# Fitting a minibinder to a STAS/SEC14 domain

How can a small protein cover oily side chains while also satisfying the polar groups beside them? That is the problem at this largely helical site on a STAS/SEC14 domain-containing protein from Ignavibacteria.

Target: MSYNINYTDEFEYVKAVINGKWPENSAEMHKSILASCKGHAIPKLLIDVEGLEDNPTPLQDFNTIKLMQKLGYEKIHKIAVYDKLKNKNANDIFEGLAFNTNLKMRFFYNEQDALNFLLNK

Starting 67-residue binder: RRRFERAAAAGDPDEMLEVIVEEFGGSKSPGIRAFIAEIRRASLDADELEEIYAFLRAFVRWLRRRQ

In silico complex, binder last:
Amino acid sequence: MSYNINYTDEFEYVKAVINGKWPENSAEMHKSILASCKGHAIPKLLIDVEGLEDNPTPLQDFNTIKLMQKLGYEKIHKIAVYDKLKNKNANDIFEGLAFNTNLKMRFFYNEQDALNFLLNK
Amino acid sequence: RRRFERAAAAGDPDEMLEVIVEEFGGSKSPGIRAFIAEIRRASLDADELEEIYAFLRAFVRWLRRRQ
């Protein structure tokens, strides 16, 4: 295992901070993140991936979207992913691949923008 | 009916991939070109290619919105 996740329950949302290397099979990671929202009536999720050392490929991103749908991430009210600006091109592919899904997920490069999306509408 | 839909009905992933490459392989987006190259190497089945085709069409629409 070459990654770790630190969770903080901010009451209005869950913050998950991921560090290390993206796993080839991310099923355990995504199950853990989804479980962190247990007990929230209207789950909101901030995922901080600034500490990830490498980027998934577009095909890995496509498979991740399919996995997230299978696991039930469509039940999460809002998902904000906070990342380094240098990763924007790769994240735009992910957003584009997810465009046709029910996942309420967006990428941000400023933490305040991510929180505004999660908390304000 | 489109060439892709005919290939999908026949369960012919080689023809489905050829259509994807033909329709999207000339994209000005480096990300789309990289995705296509990766798909060609991955030996995906017809169900996976059908899902990818649908997402690629939506993705192009999404890119226009950002331009």

All structures and outcomes here are computed predictions, untested by experiment. Each trial alters the reference, meaning the best design so far. Substitutions always belong to the binder.

## Trial 1

Are E38A and L44V together positive, negative or null for affinity?

Prediction: Negative, most likely. In the reference, binder Glu38, in helix 3, hydrogen-bonds to target Thr57 and the backbone of target Leu59, and packs against both. Binder Leu44, in a loop, only grazes that leucine. The variant has no reliable placement. Alanine cannot make those bonds, a plausible cause, though both substitutions may contribute.

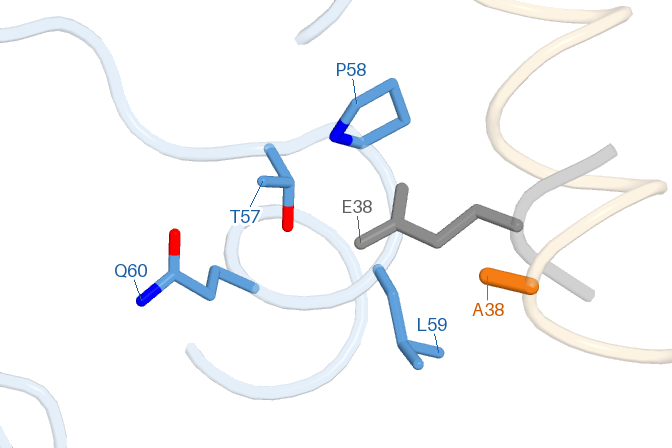
E38A beside target Thr57 and Leu59, with the old side chain gray, the new orange and the target blue. Here and below, any dashes link polar atoms that lie close in one sampled model; the discussion ignores those that don't recur across predictions.

## Trial 2

Would swapping in F59I be an upgrade for binding?

Prediction: No, more of a wash. At this helix 4 position, isoleucine rests against target Ile93 and Gly96 just as phenylalanine does, so an aromatic ring appears dispensable.

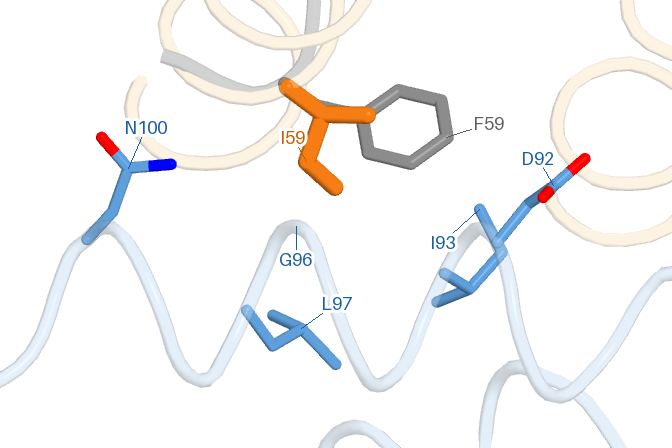
F59I near target Ile93 and Gly96.

## Trial 3

True or false: with A42Q and R66N, the binder holds less tightly than the reference?

Prediction: False; binding is roughly equal. In binder helix 3, Gln42 leans on target Leu59, which alanine hardly reaches. In helix 4, Asn66 gives up arginine's salt bridge to target Asp92. The effects may cancel, or both may be small.

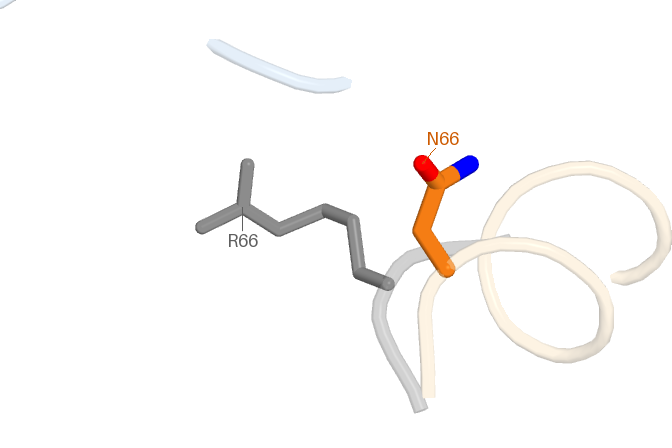
R66N, with the old binder overlaid on the new pose and no target residue near enough to draw.

## Trial 4

Do E38G and F55L make this a weaker binder?

Prediction: Yes, much weaker. Glycine removes the hydrogen-bonding side chain of binder Glu38, while leucine replaces a helix 4 ring that lies against target Phe62. No dependable pose emerges, and the two effects cannot be separated.

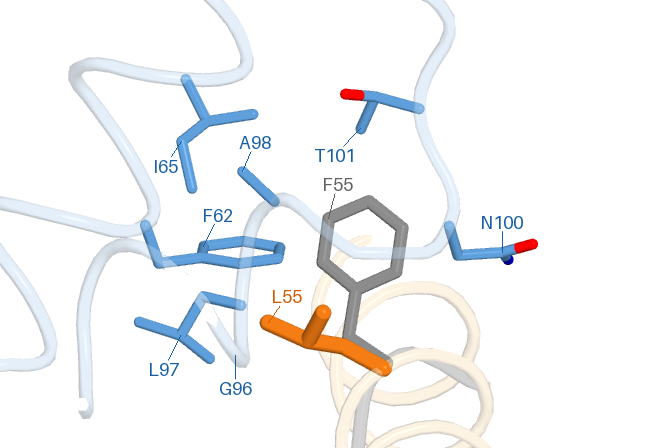
F55L near target Phe62, Leu97 and Asn100, with the variant overlaid on the earlier pose.

## Trial 5

Is the effect of E38H with R65I enhancing, neutral or detrimental?

Prediction: Strongly detrimental, leaving the binder's placement uncertain. Binder Arg65, in helix 4, has no lasting contact to lose, so suspicion falls on position 38, where histidine may be unable to reproduce glutamate's bonds.

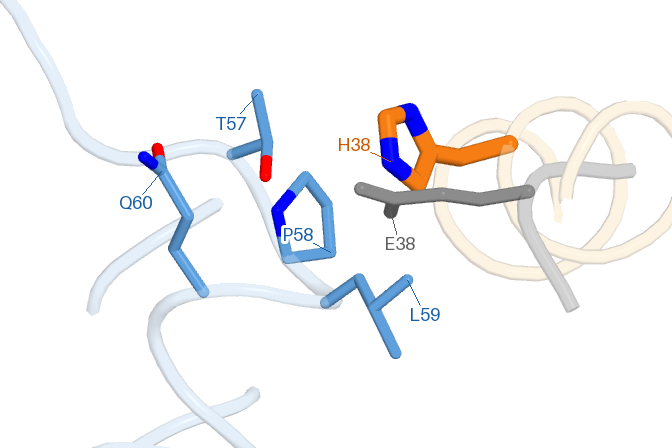
E38H beside target Thr57 and Leu59.

## Trial 6

How does E38R rate for affinity: positive, negative or null?

Prediction: Very negative, most likely. This substitution alone leaves no trustworthy pose. Glutamate can accept hydrogen bonds from the target's Thr57 hydroxyl and Leu59 backbone amide; arginine is a longer, positively charged donor, presumably a poor match.

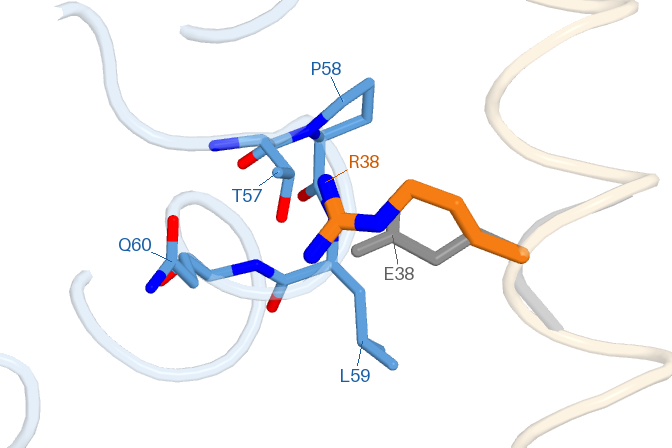
E38R near target Thr57 and Leu59, with the variant overlaid on the earlier pose.

## Trial 7

Suppose A58G goes in. Is that an upgrade?

Prediction: No, about even. Losing this helix 4 methyl group loosens contact with target Asn100, while binder Arg65 settles against target Phe99, perhaps compensating.

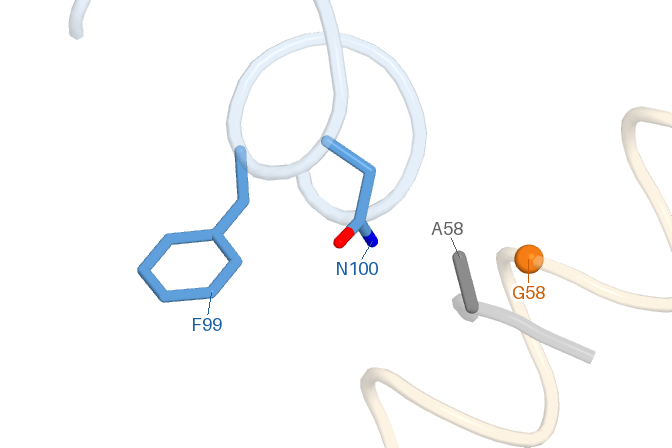
A58G near target Phe99 and Asn100.

## Trial 8

True or false: F35H with F59M loosens binding?

Prediction: True, by a wide margin, and no convincing pose remains. In the reference, binder Phe35, in helix 3, covers target Pro58, Leu59 and Phe62. Polar histidine may suit that oily patch poorly, but methionine, replacing the ring against target Ile93 and Gly96, could also contribute.

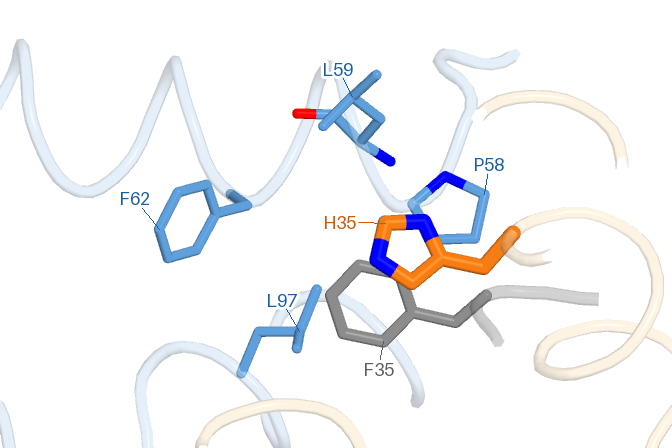
F35H near target Pro58, Leu59 and Phe62.

## Trial 9

Is the binder weaker with F35Y and A42I?

Prediction: Yes, far weaker, with no clear placement. Tyrosine brings a hydroxyl to the same oily patch, and branched isoleucine adds bulk beside target Leu59. Either could interfere, although glutamine is tolerated at binder position 42 in trial 3.

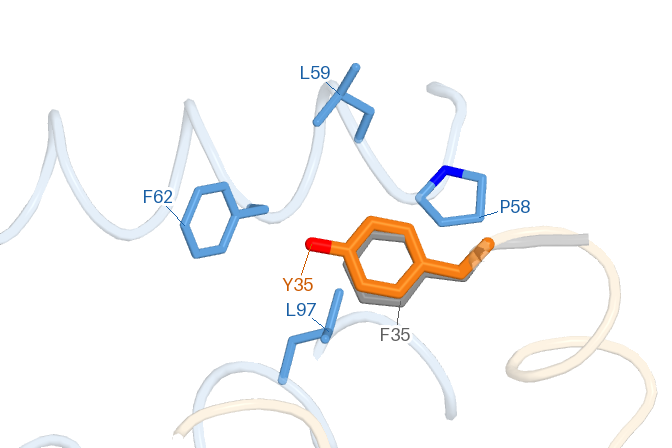
F35Y near target Pro58, Leu59 and Phe62.

## Trial 10

Would you classify R65K as enhancing, neutral or detrimental?

Prediction: Neutral. Both side chains are positive, and neither keeps a steady hold on the target, so the interface has little to gain or lose.

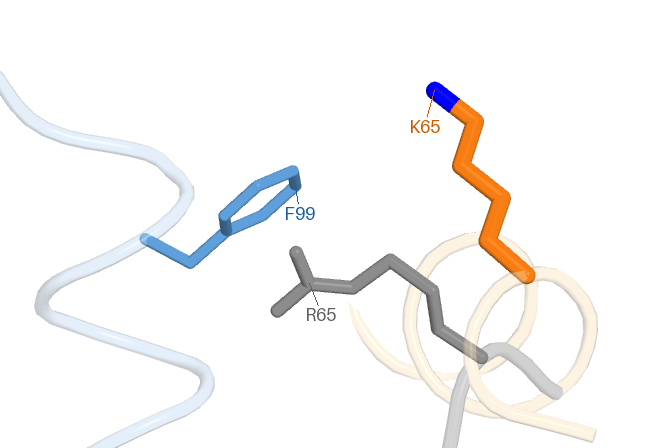
R65K near target Phe99.

## Trial 11

Do A58P and F59L add up to a positive, negative or null change in affinity?

Prediction: Strongly positive, most likely; this variant becomes the reference. Binder Pro58 keeps alanine's contact with target Asn100. Binder Leu59 meets target Gly96 and Leu97, where phenylalanine meets Ile93 and Gly96. Binder Leu63 now reaches target Asp92 and Ile93, while binder Phe35 leaves target Phe62.

Proline often bends a helix and leucine is smaller than phenylalanine, so helix 4 may seat more snugly. The credit belongs to the pair.

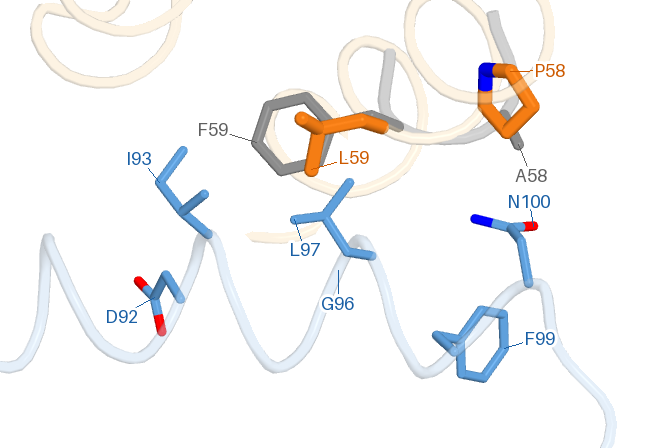
F59L and A58P near target Ile93, Gly96, Leu97 and Asn100.

## Trial 12

Would I52G upgrade binding?

Prediction: No, a large downgrade. Binder Ile52, in helix 4, presses against target Phe62, which glycine scarcely touches. Binder Phe35 and Glu51 pick up contact with that ring but apparently cannot compensate. Glycine may also loosen the helix.

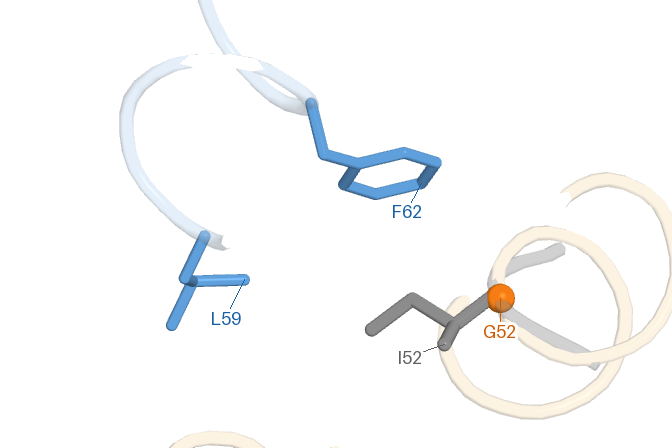
I52G near target Leu59 and Phe62.

## Trial 13

True or false: the E38L variant binds less tightly than the reference?

Prediction: True, much less tightly, and its pose is unresolved. Leucine offers similar bulk but cannot hydrogen-bond to target Thr57 or the Leu59 backbone, suggesting that packing alone is insufficient here.

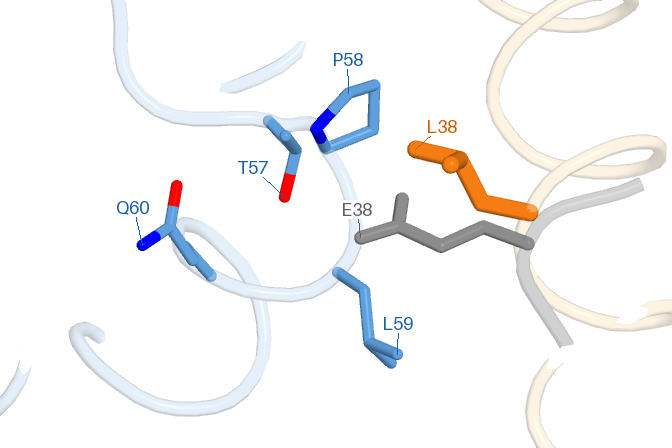
E38L beside target Thr57 and Leu59.

## Trial 14

Does W62Y weaken the binder?

Prediction: Not weaker; stronger, in fact, and this variant becomes the reference. Like tryptophan, tyrosine at this helix 4 position lies against target Glu95, Gly96 and Phe99. It also hydrogen-bonds to Glu95, which probably explains the gain.

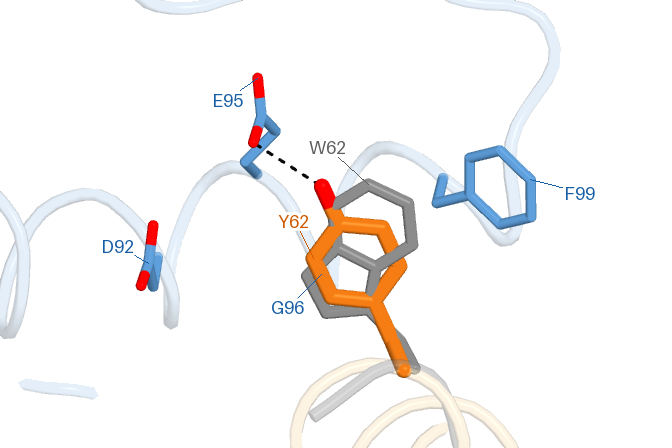
W62Y near target Glu95, Gly96 and Phe99.

## Trial 15

Is Y62I enhancing, neutral or detrimental for affinity?

Prediction: Highly detrimental. Isoleucine retains target Phe99 but loses Glu95 and Gly96, and binder Leu63 slips off target Ile93. Binder Phe35 regains target Phe62, and binder Arg66 moves away from the like charge of target Lys88, but neither makes up the loss. A flat ring seems better able to span this surface.

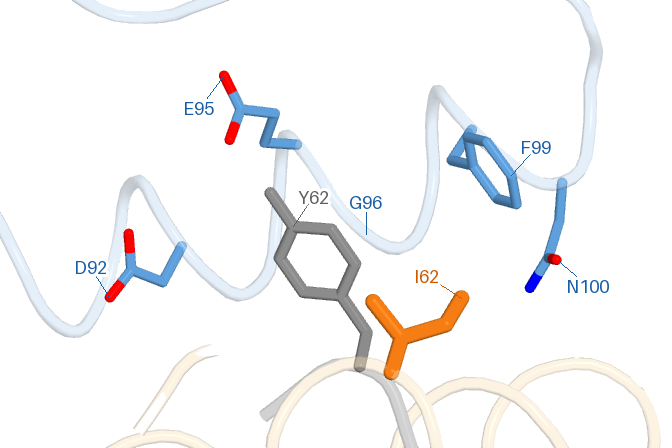
Y62I near target Glu95, Gly96 and Phe99.

## Trial 16

Would you rate A54S with L59K as positive, negative or null?

Prediction: Very negative, most likely. In helix 4, binder Ser54 loses alanine's faint contact with target Asn100, and Lys59 loses leucine's hold on target Gly96 and Leu97. The pose shifts: binder Ala34 and Phe35 find new contacts, but Tyr62 parts from target Glu95 and Glu38 stops packing against target Thr57. The cost of burying lysine's charge is the likelier cause, though it is not tested alone.

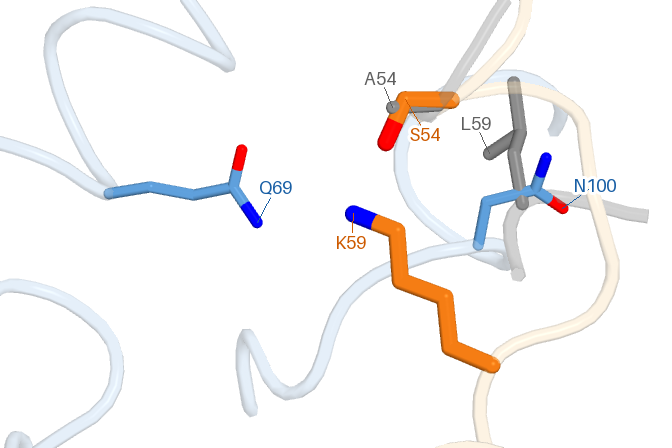
L59K and A54S with target Gln69 and Asn100, the old binder overlaid on the new pose.

## Trial 17

Suppose the substitution is E38S. Is that an upgrade?

Prediction: No, a steep downgrade. Serine is polar but seemingly too short: both of glutamate's hydrogen bonds disappear, leaving only a brush with target Leu59. A new contact between binder Leu59 and target Ile93 does not rescue it.

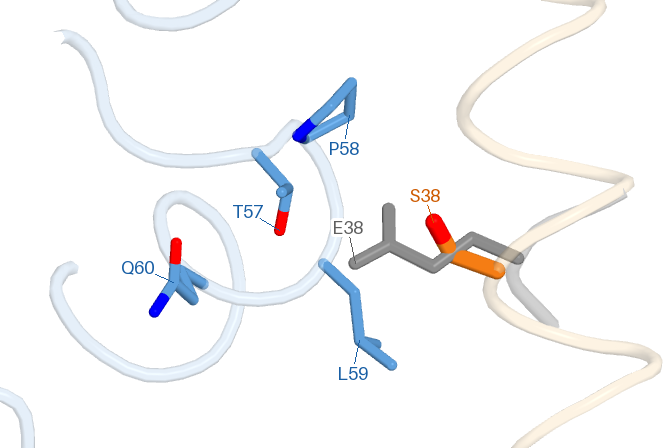
E38S beside target Thr57 and Leu59.

## What this target wants

The best design carries A58P, F59L and W62Y. It has a confidently modelled interface and is predicted to bind far better than the start.

Final binder: RRRFERAAAAGDPDEMLEVIVEEFGGSKSPGIRAFIAEIRRASLDADELEEIYAFLRPLVRYLRRRQ

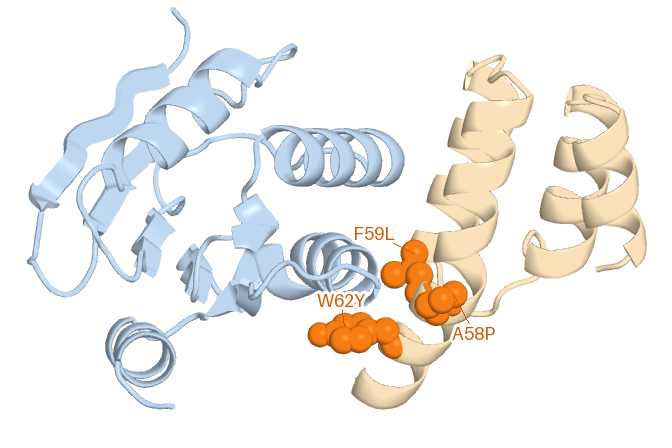
The final complex, with the target pale blue, the binder pale orange and the substituted side chains as orange spheres.

The predictions favor glutamate at binder position 38, hydrogen-bonded to target Thr57 and the Leu59 backbone. Every variant replacing it fares worse, including those with only arginine, leucine or serine substituted.

They also favor hydrophobic cover: binder Phe35 over target Pro58 and Leu59, Ile52 and Phe55 against target Phe62, and Leu63 on target Ile93. Binder Pro58 and Leu59 are favored as a pair, facing target Asn100, Gly96 and Leu97. Position 62 prefers an aromatic ring, best of those tried a tyrosine that bonds to target Glu95.

Binder Glu51 forms a salt bridge with target Lys66, and binder Arg66 with target Asp92 and Glu95, but neither is shown to be essential. Binder position 65 accepts arginine or lysine.

The predictions argue against glycine at binder position 52 and isoleucine at 62. Less certainly, since these come in pairs, they discourage more polar rings at 35, a smaller side chain at 55 and a charge at 59.